Engineer: The target is an acylphosphatase from Halomonas. The site is mostly loops, with a little helix and strand, and the binder is an antibody Fv.

Target sequence: MGQYCIRATVSGRVQGVGYRHAVRRQALESELTGYASNLANGDVEVVLCGNRERAERVADWLWQGPPPARVTQVELEEMAWCEYTAFTTD

Starting design: VH: EVQLVESGGGLVQPGGSLRLSCAASGYTDSSLAIHWVRQAPGKGLEWVGMIQPSTGYKRFNPNFKDRFTISADTSKNTAYLQMNSLRAEDTAVYYCATEDGQYFAFAYWGQGTLVTVSS VL: DIQMTQSPSSLSASVGDRVTITCKSSQSLTLEDDGYNLLAWYQQKPGKAPKLLIYWADKLESGVPSRFSGSGSGTDFTLTISSLQPEDFATYYCQQTYSYVETFGQGTKVEIK

This is the structural model for those sequences.
Amino acid sequence: MGQYCIRATVSGRVQGVGYRHAVRRQALESELTGYASNLANGDVEVVLCGNRERAERVADWLWQGPPPARVTQVELEEMAWCEYTAFTTD
Amino acid sequence: EVQLVESGGGLVQPGGSLRLSCAASGYTDSSLAIHWVRQAPGKGLEWVGMIQPSTGYKRFNPNFKDRFTISADTSKNTAYLQMNSLRAEDTAVYYCATEDGQYFAFAYWGQGTLVTVSS
Amino acid sequence: DIQMTQSPSSLSASVGDRVTITCKSSQSLTLEDDGYNLLAWYQQKPGKAPKLLIYWADKLESGVPSRFSGSGSGTDFTLTISSLQPEDFATYYCQQTYSYVETFGQGTKVEIK
Repeated sequence: MGQYCIRATVSGRVQGVGYRHAVRRQALESELTGYASNLANGDVEVVLCGNRERAERVADWLWQGPPPARVTQVELEEMAWCEYTAFTTD
Repeated sequence: EVQLVESGGGLVQPGGSLRLSCAASGYTDSSLAIHWVRQAPGKGLEWVGMIQPSTGYKRFNPNFKDRFTISADTSKNTAYLQMNSLRAEDTAVYYCATEDGQYFAFAYWGQGTLVTVSS
Repeated sequence: DIQMTQSPSSLSASVGDRVTITCKSSQSLTLEDDGYNLLAWYQQKPGKAPKLLIYWADKLESGVPSRFSGSGSGTDFTLTISSLQPEDFATYYCQQTYSYVETFGQGTKVEIK
């Protein structure tokens, strides 16, 4: 039972490369909820909620991304617990 | 215009070491990756690995783990391939290549540098 | 690792012939969201570095003659030269960039008949 949330802002070549779907797959495999969303400035915003160790492992993976991605920055911010029912992409 | 120039090839004895360099110029996107690809005489292309110089993120062909390492020096716009414990089957032309920022394909290649491993 | 298999390994053809080379991958190369196929085709002449012809399975690189075309999706891909020219006698490679370990096909040598 985990009540931990982290927000990541991911920069680089991260839109149009399957990034959000790859994040969703990682999150679902780790039993996390939240979302991955394209931002207008070209970044991807990721919220990961659930077990702390699992959320932190997926957050570390954000630097890698799927093979076509070229990540240049991941800014992490711990946030207050938010209850999500699924992991969505937008 | 992106230009890549390999150097450091030559003749080396089995068990020896060699460091190849890939000098890059003309690219504007530091997120691009530099790849090493080799080709033994009369054979096909074999991907060795890659580095993203801006972050140090690397990927390797498992066939070369423990013997080859990839690094970069962004202050010199140069990537390196360190090859250790060389064998005769490592004889090849070694290319560096990089992606176009949009295509996920190797749009730019160097001329290659020949490594010969023999007694 | 994704295995890439080209067919044929070599072929002989005359100037003006239509040439077809196939490339099969051991798993799908299609990006789920975007539908792009992460397959490229290269031409290599003796003593030269490979030259990019086709990216995303069917997109022609700038400066490449229109007689070259690519097609296919998923696991099955084709490079076509619609009317072979003297300068097209070379070796052709497919490449996948879908996985973390990138791989090339073994090559197809196109020779003059």

Analyst: All structures and outcomes here are computed predictions, not measurements. H: and L: mark the binder's heavy and light chains, each numbered sequentially, and target residues have no prefix. Each step is compared with the working design, the best one so far.

Engineer: What does H:Y57->F do?

Analyst: It ranks far worse. In CDR-H2, the tyrosine rests against Q64. Phenylalanine keeps the ring but yields no reliable pose, so the hydroxyl may matter, though the contacts don't show why.

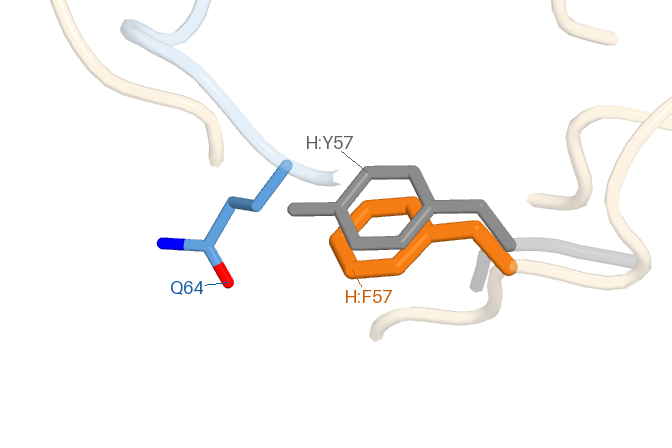
H:Y57->F is overlaid on the earlier pose near Q64, with the old side chain gray, the new one orange and target residues blue. The close-ups each come from a single predicted structure, whose polar contacts are dashed; some don't hold up in repeat predictions, and the text doesn't count them.

Engineer: And H:A33->V, in CDR-H1?

Analyst: That is predicted to destabilize the complex severely. Alanine lies against R70, and with valine the binder cannot be placed confidently. There may be no room for a branched side chain.

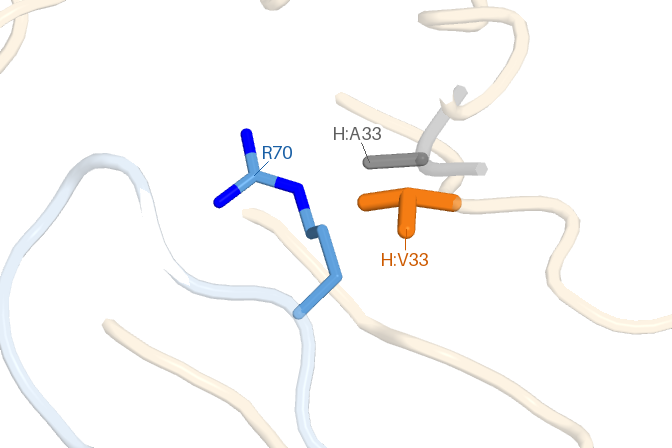
H:A33->V is shown beside R70.

Engineer: How does L:S99->G fare?

Analyst: It ranks much lower. This CDR-L3 serine only grazes P67, yet glycine leaves the pose uncertain. So light a contact explains little; glycine might make the loop too flexible.

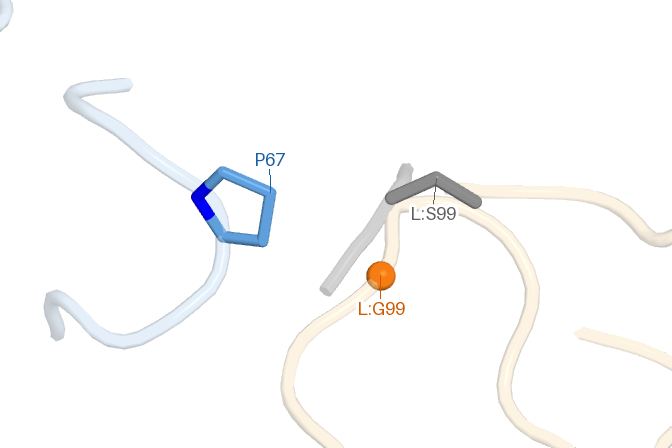
L:S99->G appears with P67.

Engineer: What about H:G101->D + L:Y100->W?

Analyst: The pair is predicted to impair binding greatly. In CDR-H3, the backbone of H:G101 hydrogen-bonds to R13. In CDR-L3, L:Y100 lies along Q64, P66 and P67, and hydrogen-bonds to Q64 and the G65 backbone. The variant has no dependable pose. Aspartate could restrict its loop, or tryptophan could be too bulky.

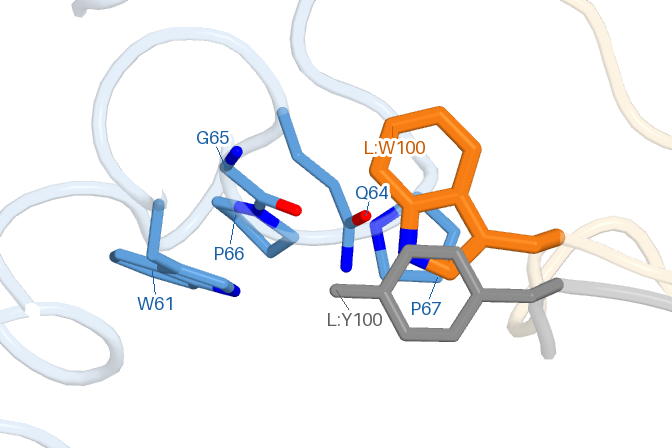
L:Y100->W is overlaid on the earlier pose among W61, Q64, G65, P66 and P67.

Engineer: And H:M50->V + L:Y100->F?

Analyst: This ranks far lower. H:M50, in CDR-H2, just brushes R70, and the variant's placement is unresolved. Phenylalanine lacks the hydroxyl that lets tyrosine's side chain hydrogen-bond, a plausible cost, but valine may also disturb the antibody's own packing.

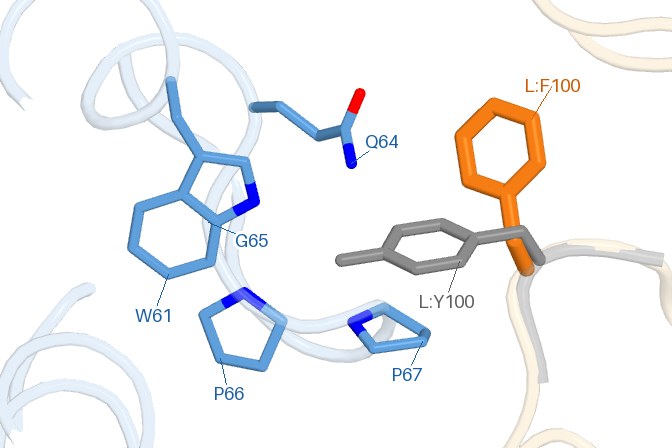
L:Y100->F is laid onto the earlier pose beside W61, Q64, G65, P66 and P67.

Engineer: What happens with H:T55->S?

Analyst: It ranks worse. The CDR-H2 threonine makes only marginal contact with V71 and T72, and removing its methyl group leaves no trustworthy pose. The contacts offer no clear reason.

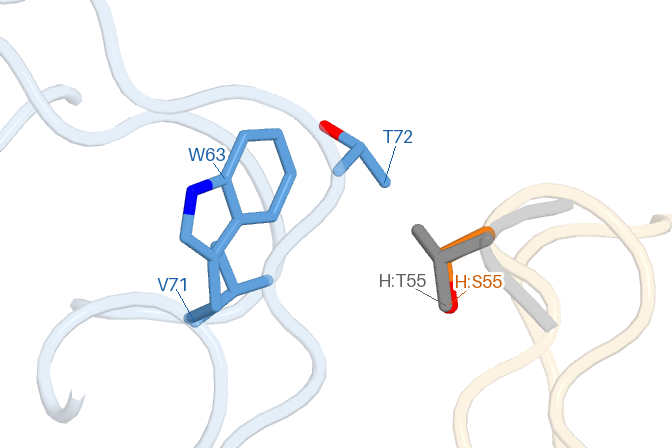
H:T55->S is superimposed on the earlier pose near W63, V71 and T72.

Engineer: How about H:S31->T + H:R59->I?

Analyst: Together they are predicted to destabilize the complex strongly. H:S31 in CDR-H1 skims R70 and T72, while H:R59 in CDR-H2 holds a positive charge near R70. Removing that repulsion might seem helpful, but no convincing pose emerges, and the two effects can't be separated.

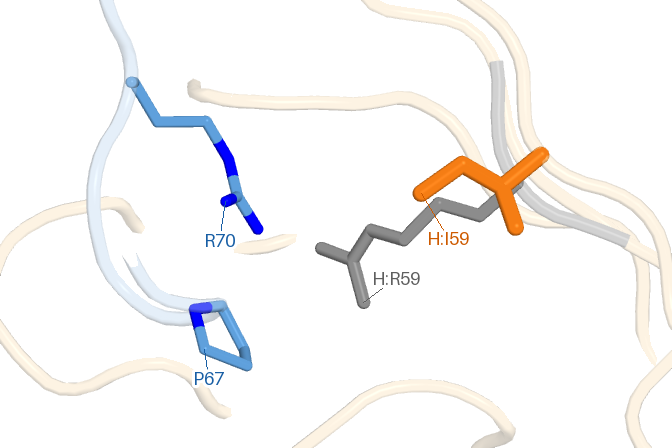
H:R59->I is overlaid on the earlier pose with P67 and R70.

Engineer: What does H:Y57->Q give?

Analyst: It ranks far worse. Glutamine is polar but lacks the ring that meets Q64, and the pose becomes uncertain. Given the phenylalanine result, this position seems to need both ring and hydroxyl.

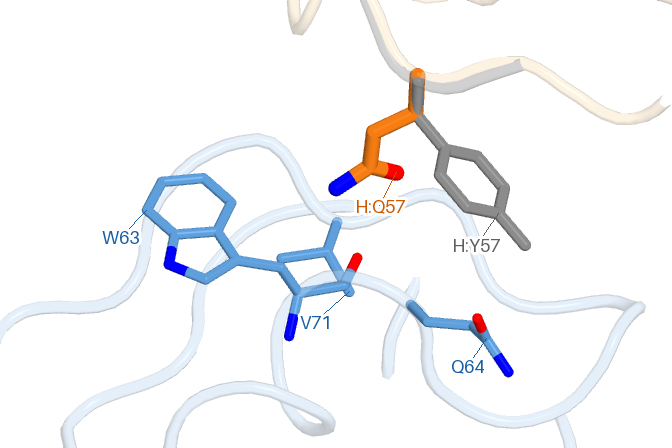
H:Y57->Q is laid onto the earlier pose near W63, Q64 and V71.

Engineer: And H:Q52->R + H:T55->S, both in CDR-H2?

Analyst: This pair ranks better and becomes the working design. H:Q52 touches R70 and hydrogen-bonds to the V71 backbone; arginine keeps that bond and lies against T72. H:S55 now meets W63.

The pose shifts too, bringing H:S31 onto T72, H:Y57 onto W63 and H:F104 onto R70. It gives up the H:E99 salt bridge to R70, the H:G101 bond to R13 and the H:F104 contact with V17. Since serine alone ranks worse, the gain probably comes from the longer arginine or from the combination.

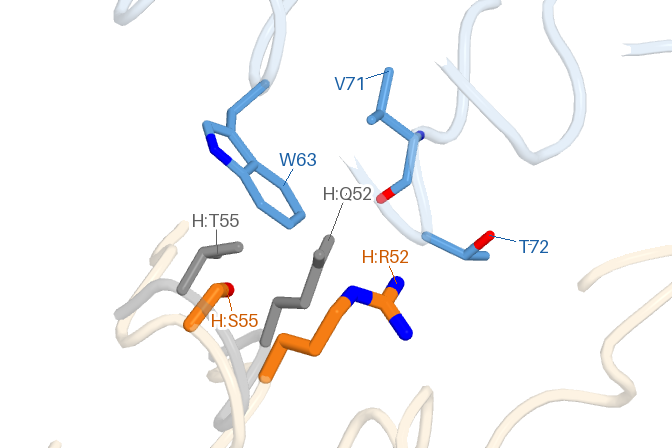
H:Q52->R + H:T55->S is shown near W63, V71 and T72, with the old binder laid onto the new pose.

Engineer: From there, what about H:S55->R + L:Y100->V?

Analyst: That is predicted to impair binding severely. Serine's contact with W63 and tyrosine's contacts from Q64 to P67 give way to an unreliable pose. Valine has neither a ring to cover the prolines nor a hydroxyl, though this step alone can't assign blame.

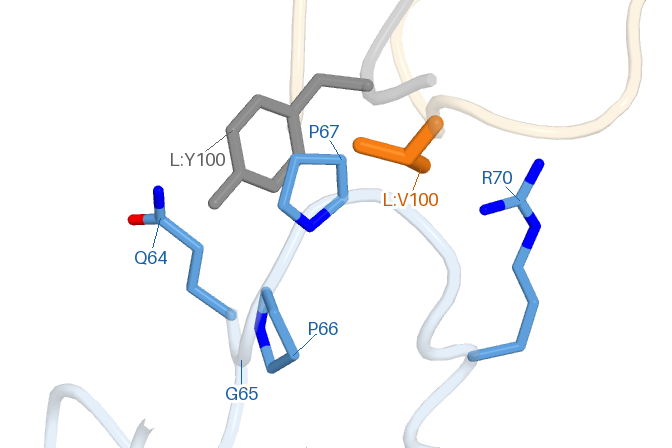
L:Y100->V appears with Q64, G65, P66, P67 and R70.

Engineer: And H:S55->R by itself?

Analyst: It ranks lower. Arginine keeps the W63 contact and adds a salt bridge to D60, but the light chain's contacts change. L:S99 and L:Y100 lose their hydrogen bonds to R70 and Q64, respectively, while gaining contacts with P67 and R70, and L:L31 leaves P68. The new bridge apparently doesn't repay those losses. The steeper fall in the previous step suggests that L:Y100->V does harm of its own.

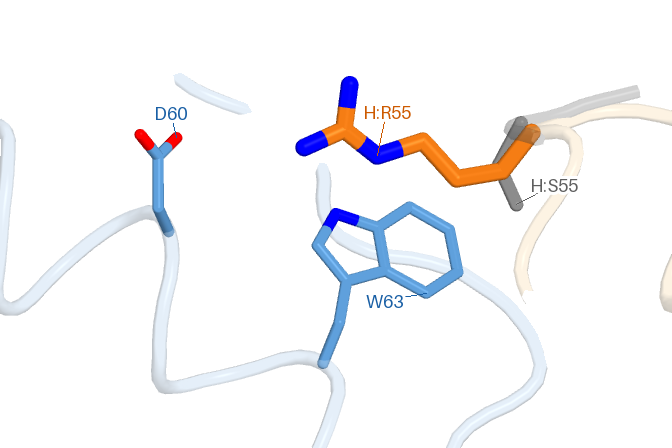
H:S55->R is shown with D60 and W63.

Engineer: What does L:T97->N do in CDR-L3?

Analyst: It is predicted to stabilize the complex, and it is carried forward. Both residues hydrogen-bond to R13 and R70 through their backbone, so the local contacts don't explain the gain. Elsewhere, H:R59 gains a hydrogen bond to the Q64 backbone, which may contribute.

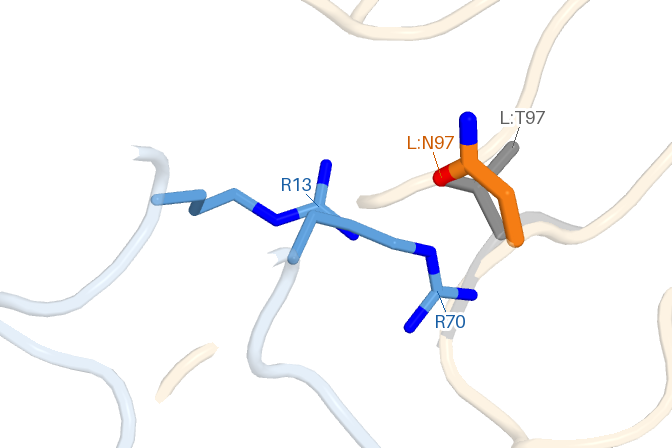
L:T97->N is shown beside R13 and R70.

Engineer: How does L:N97->V + L:S99->W compare?

Analyst: It ranks much worse. In the working design, both backbones bond to R70, and that of L:N97 also reaches R13. The variant has no credible pose. Hydrophobic side chains, one of them very large, may fit poorly beside these charged arginines or distort the loop.

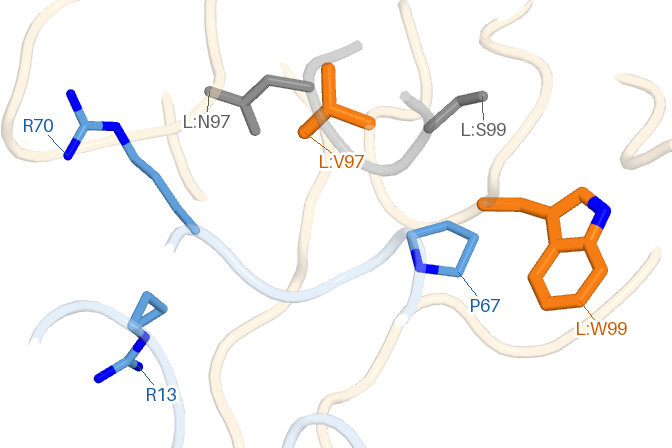
L:N97->V + L:S99->W appears with R13, P67 and R70.

Engineer: What about H:A107->D + L:Y36->I + L:N97->D?

Analyst: The trio ranks higher, and all three replacements enter the working design. L:D97 keeps both backbone bonds and adds salt bridges to R13 and R70. Neither H:107 in CDR-H3 nor L:36 in CDR-L1 touches the target consistently, before or after. H:R59 trades its Q64 bond for contact with R70, and H:R52 loses its packing against V71. A carboxylate pairing with two arginines is the likeliest explanation, although no variant isolates it.

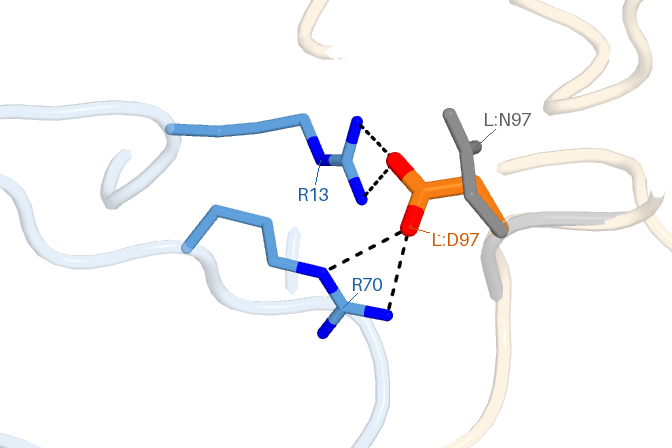
L:N97->D is shown with R13 and R70.

Engineer: And H:S55->A + L:L31->I + L:D97->S?

Analyst: They are predicted to impair binding greatly. Alanine still meets W63, and isoleucine in CDR-L1 keeps leucine's contacts with V17 and P68. L:S97 retains only the backbone bond to R70, losing the one to R13 and both salt bridges. That points to the missing charge, without clearing the other replacements.

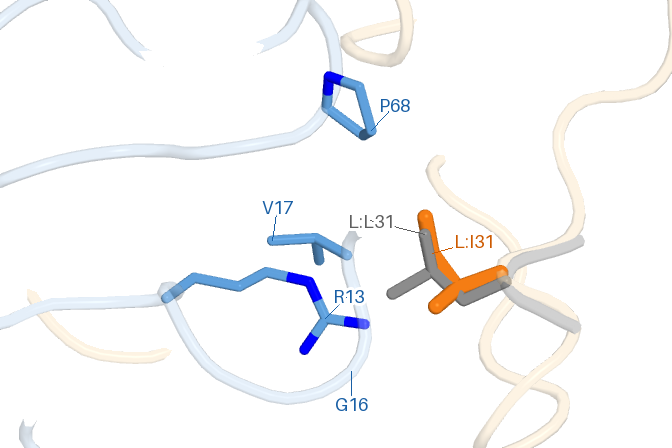
L:L31->I appears among R13, G16, V17 and P68.

Engineer: What comes of H:Y103->F + L:S99->Q?

Analyst: The pair ranks lower. Either ring at H:103, in CDR-H3, scarcely reaches R13, and glutamine preserves serine's backbone bond to R70. These unchanged contacts leave the drop unexplained.

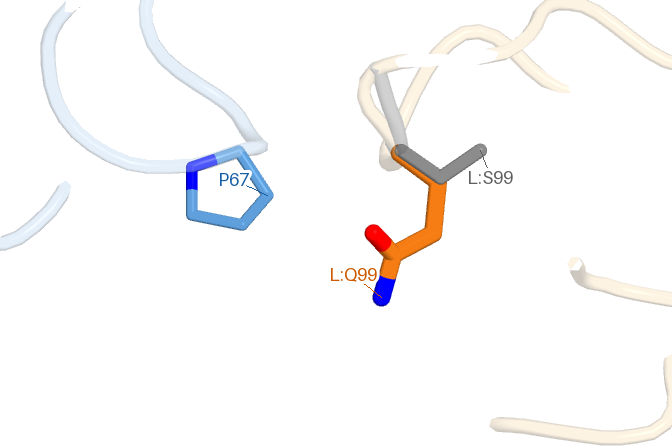
L:S99->Q is shown near P67.

Engineer: Which design is best overall?

Analyst: The one carrying H:Q52->R + H:T55->S + H:A107->D + L:Y36->I + L:T97->D. It ranks far better than the start, and its interface is predicted with confidence.

Final design: VH: EVQLVESGGGLVQPGGSLRLSCAASGYTDSSLAIHWVRQAPGKGLEWVGMIRPSSGYKRFNPNFKDRFTISADTSKNTAYLQMNSLRAEDTAVYYCATEDGQYFAFDYWGQGTLVTVSS VL: DIQMTQSPSSLSASVGDRVTITCKSSQSLTLEDDGINLLAWYQQKPGKAPKLLIYWADKLESGVPSRFSGSGSGTDFTLTISSLQPEDFATYYCQQDYSYVETFGQGTKVEIK

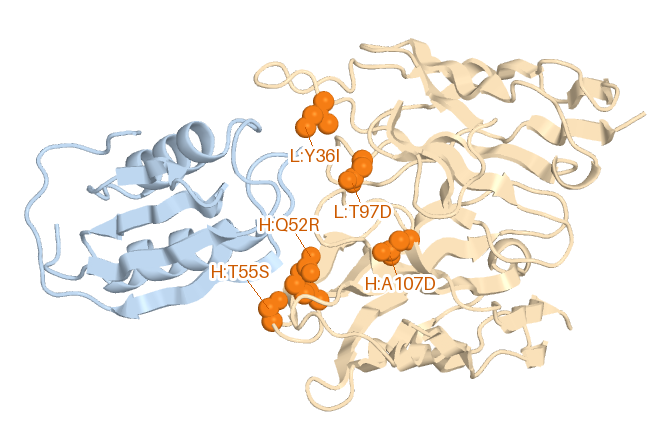
The whole final complex shows the target in pale blue, the binder in pale orange and the side chains that differ from the start as orange spheres.

Engineer: So what does this target want from a binder?

Analyst: The predictions favor acidic side chains facing R13 and R70. L:D97 pairs with both and L:E102 with R70, supported by backbone bonds from L:D97 and L:S99. They also favor tyrosine at L:100, covering the prolines while bonding to Q64 and G65, and at H:57, against W63 and Q64. Arginine at H:52 with a small serine at H:55 suits V71, T72 and W63. Nonpolar packing comes from H:F104 against G12, R13, R70 and T72, and from L:L31 against V17 and P68.

The predictions argue against replacing either tyrosine, and against valine at H:33, arginine at H:55 or glycine at L:99. Losing the charge at L:97 or enlarging L:99 also looks unfavorable, though that evidence, like the evidence for L:Y100, comes from combined replacements.